# A nanobody interface with a fructose-specific IIA component

The starting design was a nanobody (VHH) that rested all three CDR loops on its target, the IIA component of a bacterial fructose-specific phosphotransferase system (PTS). Structures and binding outcomes alike were computed, not measured.

Target sequence: MIVSEEQLFLNQHLSTKAEVLAFIADKAAEIGITTNSAQVERDLWAREKEYATAVQQLIAIPHAKTEAISEAKLLFIRLVDPIDWESNEGFQAQAIFAILVPASEASQQHLKILSSVAVNLLEEAFQEQILTIQTEHELMNYLKDNLEGELI

Starting nanobody: QVQLVESGGGLVQPGGSLRLSCAASGSNFRIIYSGWYRQAPGKQRELVAHIVLDLGINYADSVKGRFTISRDNAKNTVYLQMNSLKPEDTAVYYCNEVSASGSSSGGRRSGRYNSWGQGTQVTVSS

Numbering is sequential along each chain rather than by an antibody scheme, and residues belong to the nanobody unless called the target's. CDR1 reached target Y51, V55 and E89, CDR2 lay against target H63 and A118, and CDR3 joined CDR1 around target L122. Each round modified the template, the best design up to that point.

## CDR3 and the CDR2 contact with target A118

Round 1 made V98T and R109Y in CDR3, where the valine had packed against target L122 and the arginine against target E124. Predicted affinity was essentially unchanged, and the template stayed. Y109 hydrogen-bonded to target E128, but T98 only grazed the leucine and A100 left target Q56, so the changes may have cancelled.

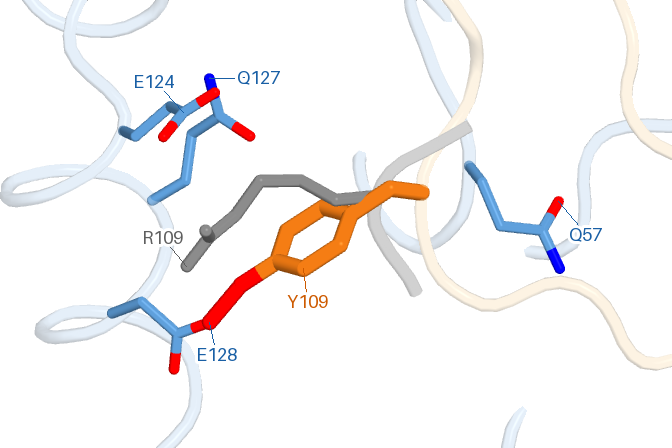
R109Y near target Q57, E124, Q127 and E128, with the old side chain gray, the new one orange and target residues blue. Only one of the repeated predictions is pictured each time, with dashes for its possible hydrogen bonds; the text goes by what most predictions agree on, which may be fewer bonds.

Round 2 combined L53V in CDR2 with S104N. L53 had rested on target V55 and A118, while S104 had no steady partner. The result was a large predicted loss, with no reliable pose. The shorter valine may have underfilled a hydrophobic contact.

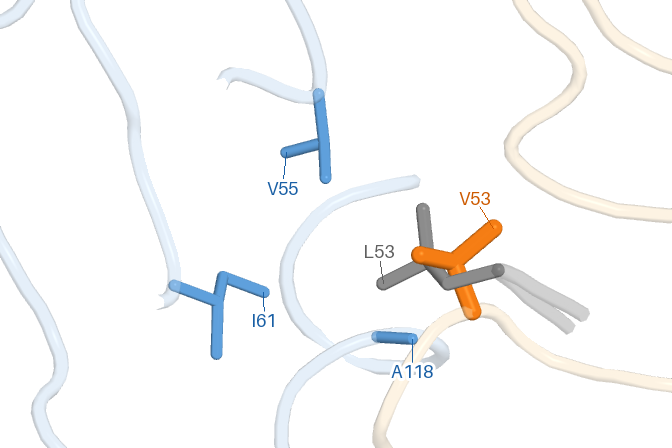
L53V overlaid on the template's pose, near target V55, I61 and A118.

Round 3 tried N28D, V52F and L53N, replacing residues that touched target E89 (N28), A118 (V52 and L53) and V55 (L53). The variant ranked far lower and could not be placed confidently. Charge repulsion at 28, crowding at 52 and lost hydrophobicity at 53 were all plausible causes.

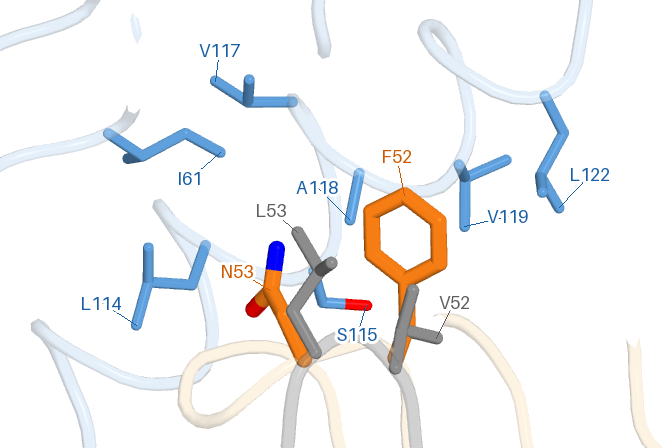
V52F and L53N overlaid on the template's pose, near target I61, A118 and L122.

Round 4 introduced G102I, S104R and S110G in CDR3. G102 had brushed target E89 and F91, S110 had brushed target Q57, and S104 lacked a partner. This brought a predicted gain and a new template. In a shifted pose, I102 packed against target E89 and F91, R104 also met F91, and G110 skimmed target Q56. Covering the aromatic ring probably helped, although no substitution was isolated.

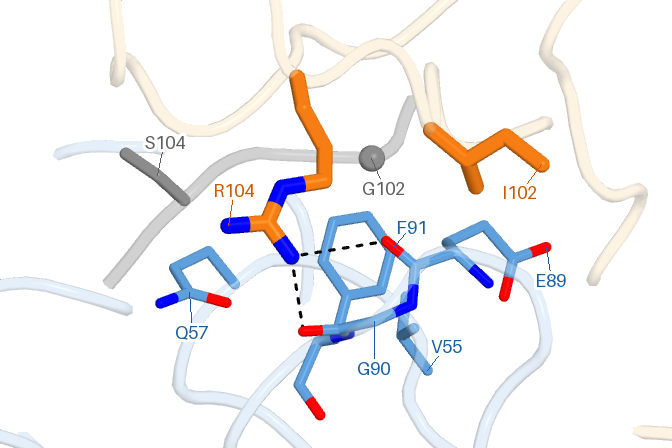
G102I and S104R near target E89 and F91, with the old nanobody overlaid on the new pose.

## The interface margins and CDR1

Round 5 made I57K, S99N and G110W, at positions that had only skirted target L111, L122 and Q56, respectively. It scored below the template and gave no dependable pose. Tryptophan may have been too bulky for the glycine's place, but the cause remained uncertain.

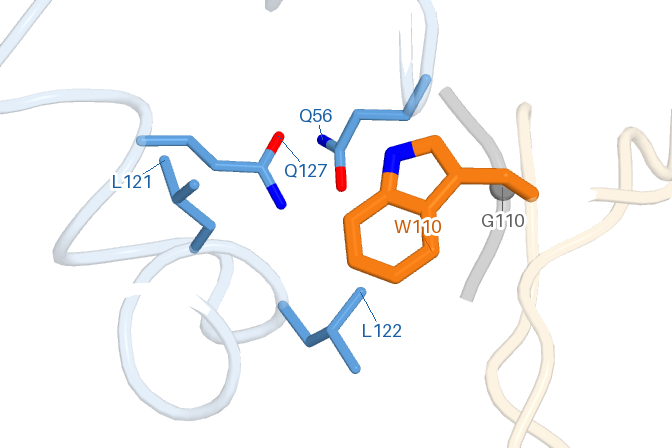
G110W near target Q56, L121, L122 and Q127.

Round 6 paired R30W with D54A. R30 had packed on target Y51, hydrogen-bonded to the target A54 backbone and formed a salt bridge with target E89. D54 had bridged to target R47 and hydrogen-bonded to target H63. Predicted affinity fell sharply, and no convincing pose emerged. Neither replacement could form a salt bridge, a likely reason.

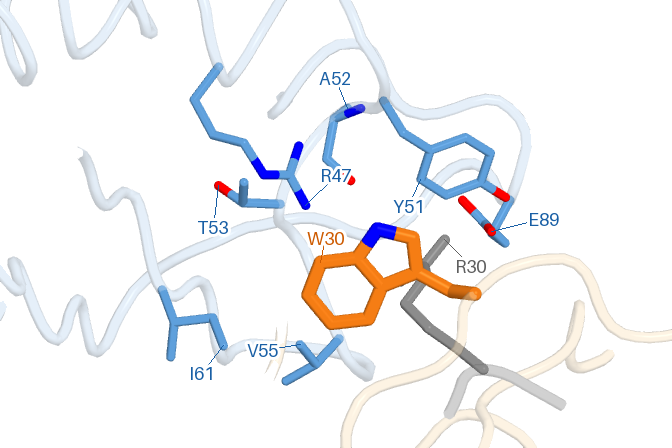
R30W near target R47, Y51 and E89.

## CDR2 along the target's helix and strands

In round 7, G56I and I57N replaced two residues that had lightly touched target L111. The pair was predicted to boost binding and was carried forward. I56 packed against target L111 and L114, while N57 stayed peripheral. Elsewhere, Y33 gained target V119 and the L53 backbone hydrogen-bonded to target H63. The isoleucine probably covered hydrophobic helix surface that glycine had left open.

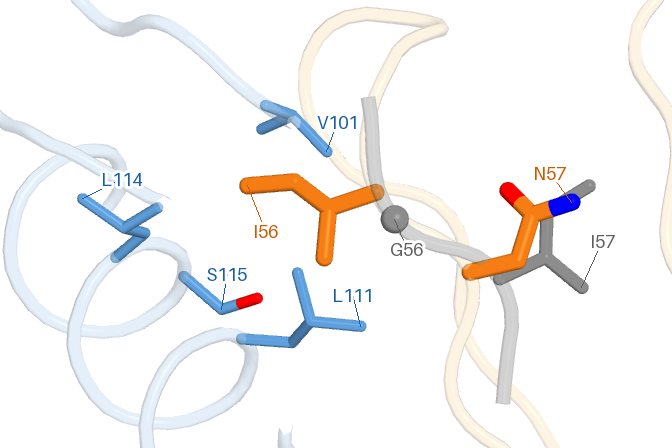
G56I and I57N near target V101, L111, L114 and S115.

Round 8 tested R30E, L53I and S99G. R30 had bonded to target A54 and E89, L53 had packed on target I61, H63 and A118, and S99 had grazed target L122. The design scored far below the template. E30 traded both bonds for a hydrogen bond to target Y51, I53 exchanged target A118 for I99, and CDR3 lost its backbone hydrogen bonds to target Q56. Charge reversal near a glutamate was a likely contributor.

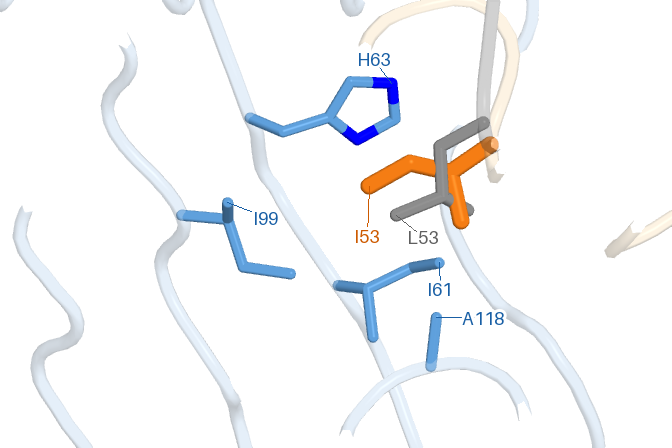
L53I near target I61, H63, I99 and A118.

Round 9 combined L55A, S99R and S101L. L55 had spanned target strand residues H63, A64, K65, I99 and V101, S99 had grazed target L122, and the S101 backbone had bonded to target Q56. A large predicted loss followed, without a trustworthy pose. Alanine was probably too small for that broad patch.

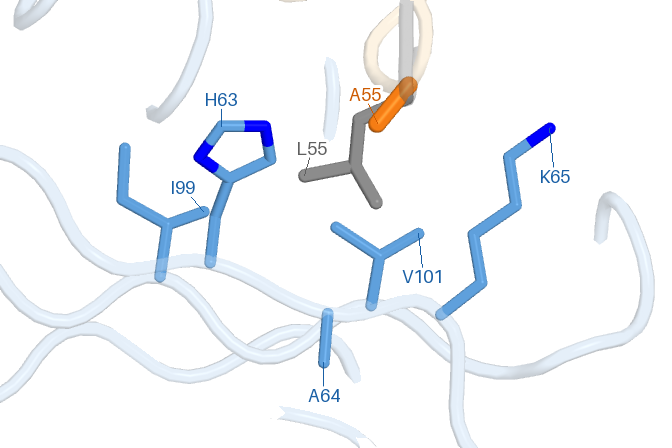
L55A near target H63, A64, K65, I99 and V101.

Round 10 made V52T, where valine had packed against target S115, and L55I, on the same strand patch as before. The variant ranked higher and became the template. T52 kept its packing and added a hydrogen bond to the serine, while I55 retained the patch except for target I99. I56 also reached target S115, and N58 bonded to target Q108. Threonine plausibly suited the serine by adding a hydroxyl to a valine-like shape.

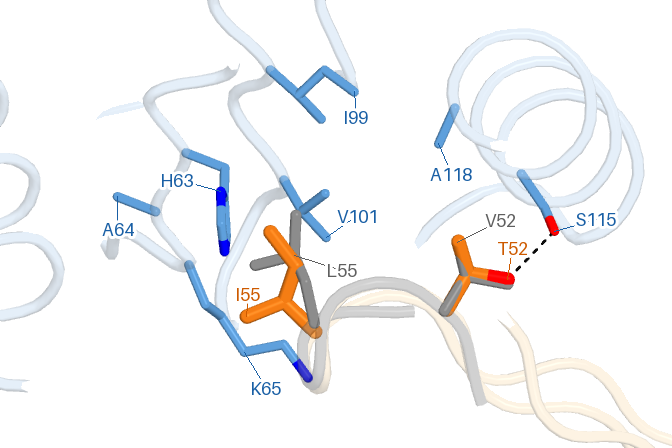
V52T and L55I near target H63, V101 and S115.

Round 11 tried I55V and G111L. I55 had covered target H63, A64, K65 and V101, and the G111 backbone had bonded to target Q56. Predicted affinity dropped steeply. V55 no longer reached target A64 or K65, and L111 lost the hydrogen bond, perhaps because that loop conformation needed glycine.

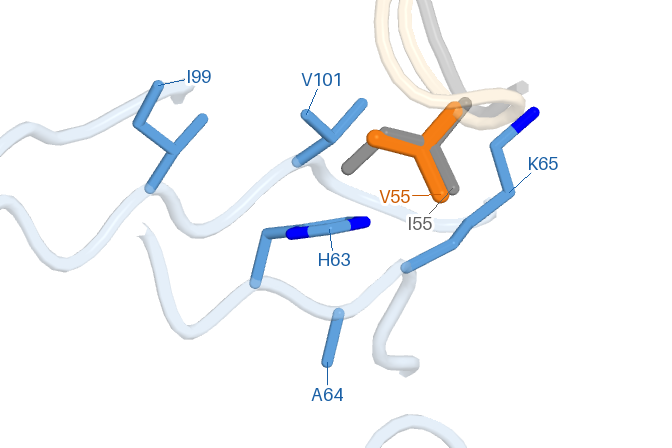
I55V near target H63, A64, K65 and V101.

Round 12 introduced L53P and G110D, at positions that had packed on target I61, H63 and A118 and skimmed target Q56, respectively. The pair was predicted to diminish binding greatly, and its pose was uncertain. Proline, which restricts the backbone and lacks an amide hydrogen, may have distorted CDR2.

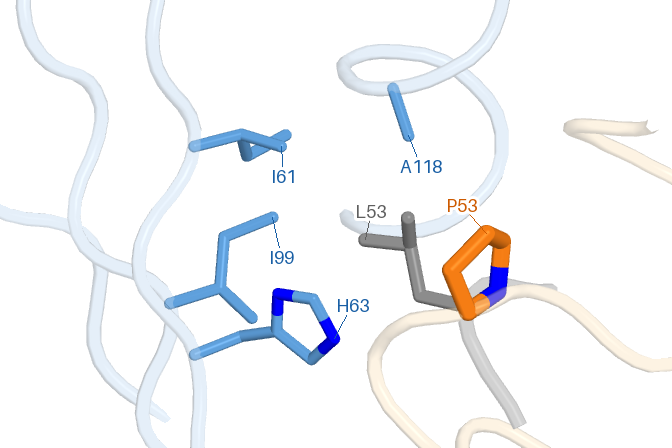
L53P overlaid on the template's pose, near target I61, H63 and A118.

Round 13 made I56T and S101W. I56 had packed against target L111, L114 and S115, and the S101 backbone had bonded to target Q56. The variant ranked much lower. W101 kept its bond, and T56 hydrogen-bonded to target S115 but lost target L114. The new bond apparently did not repay the lost hydrophobic packing, though tryptophan's bulk may also have mattered.

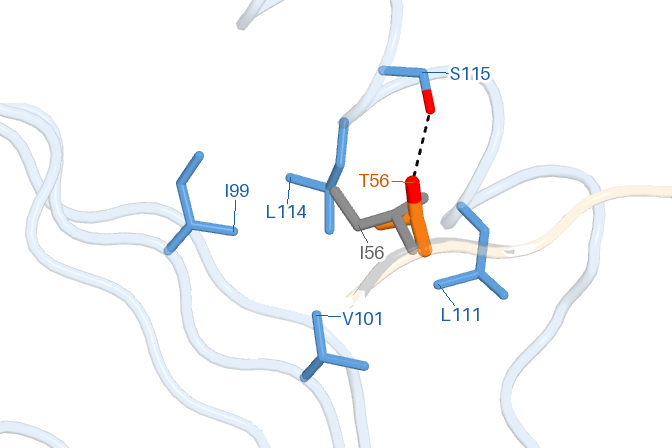
I56T near target L111, L114 and S115.

Round 14 returned to I55V on the strand patch, now with Y59R, whose tyrosine had brushed target Q108. It scored far below the template. V55 held only target H63, R59 remained peripheral, and both CDR3 backbone bonds to target Q56 disappeared. Together with round 11, this suggested that valine was too short here.

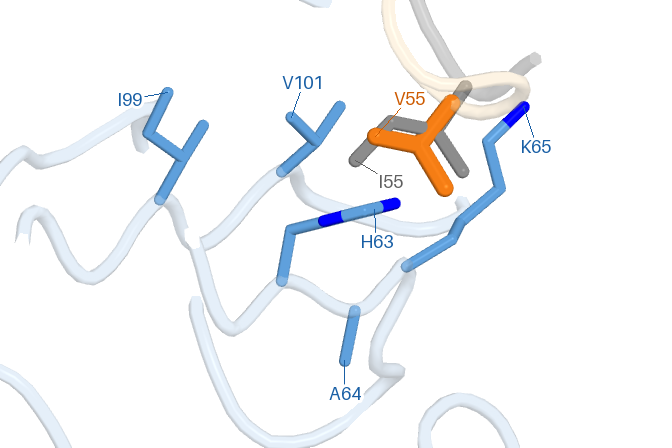
I55V near target H63, A64, K65, I99 and V101.

## The CDR3 contact with target E128

Round 15 paired T52V with R108L. T52 had hydrogen-bonded to target S115, while R108 had packed on target Q57 and L58 and formed a salt bridge with target E128. The predicted loss was large. V52 still touched the serine without bonding, L108 merely brushed target Q57, and N58 released target Q108. Either missing polar group could have been responsible.

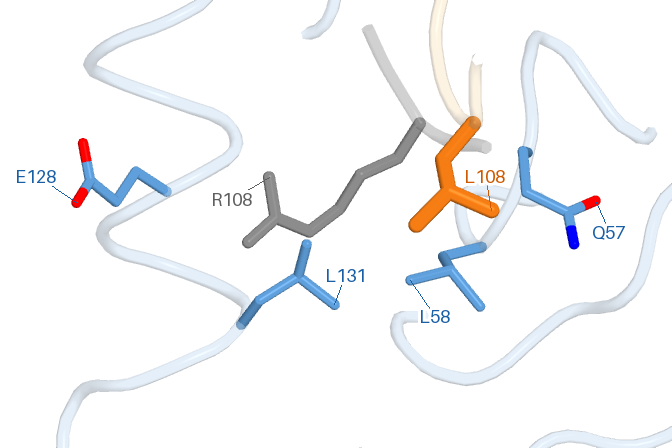
R108L near target Q57, L58, E128 and L131.

Round 16 combined Y33D, R108F and G110S. Y33 had packed on target V119, R108 had held target Q57, L58 and E128, and G110 had skimmed target Q56. Predicted affinity fell. F108 found no steady partner, D33 scarcely reached the valine, and S110 grazed target L122. Losing the salt bridge and the aromatic packing probably both contributed.

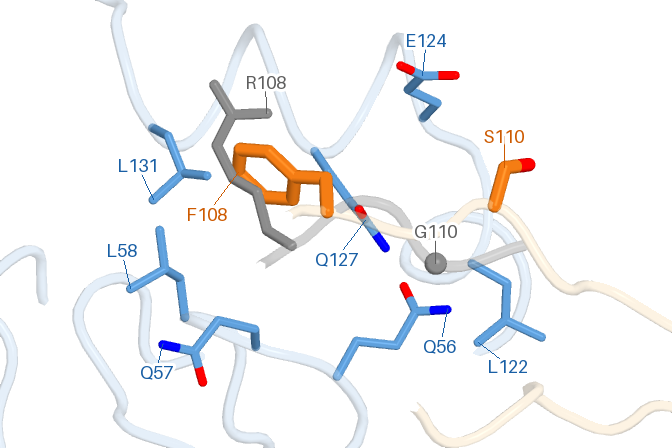
R108F and G110S near target Q56, Q57, L58 and L122.

## The complete interface

The round 10 design was the best overall, ranking far higher than the start with a confidently predicted interface. It carried V52T, L55I, G56I, I57N, G102I, S104R and S110G.

Final nanobody: QVQLVESGGGLVQPGGSLRLSCAASGSNFRIIYSGWYRQAPGKQRELVAHITLDIINNYADSVKGRFTISRDNAKNTVYLQMNSLKPEDTAVYYCNEVSASISRSGGRRGGRYNSWGQGTQVTVSS

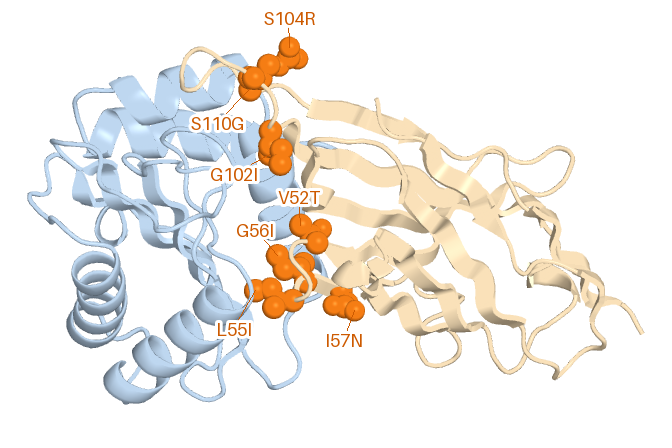
The final complex, with the target pale blue, the nanobody pale orange and side chains that differ from the start as orange spheres.

Because substitutions always came in groups, each position's preference was an inference. The predictions favored a hydrophobic CDR2 core: leucine at 53 against target I61, H63 and A118, isoleucine or leucine at 55 on the strands, and isoleucine at 56 against target L111 and L114. Beside it, threonine at 52 suited target S115. I32, Y33, V98 and A100 covered target A118, V119 and L122, while I102 covered target F91.

Around this core, the predictions favored arginines at 30, 108 and 112 opposite target E89, E128 and E123, with K64 facing target E105. Serine at 101 and glycine at 111 supplied backbone bonds to target Q56. They disfavored variants that replaced L53, shortened the side chain at 55, made 56 polar, added bulk at 101 or 111, or removed the positive charge at 30 or 108.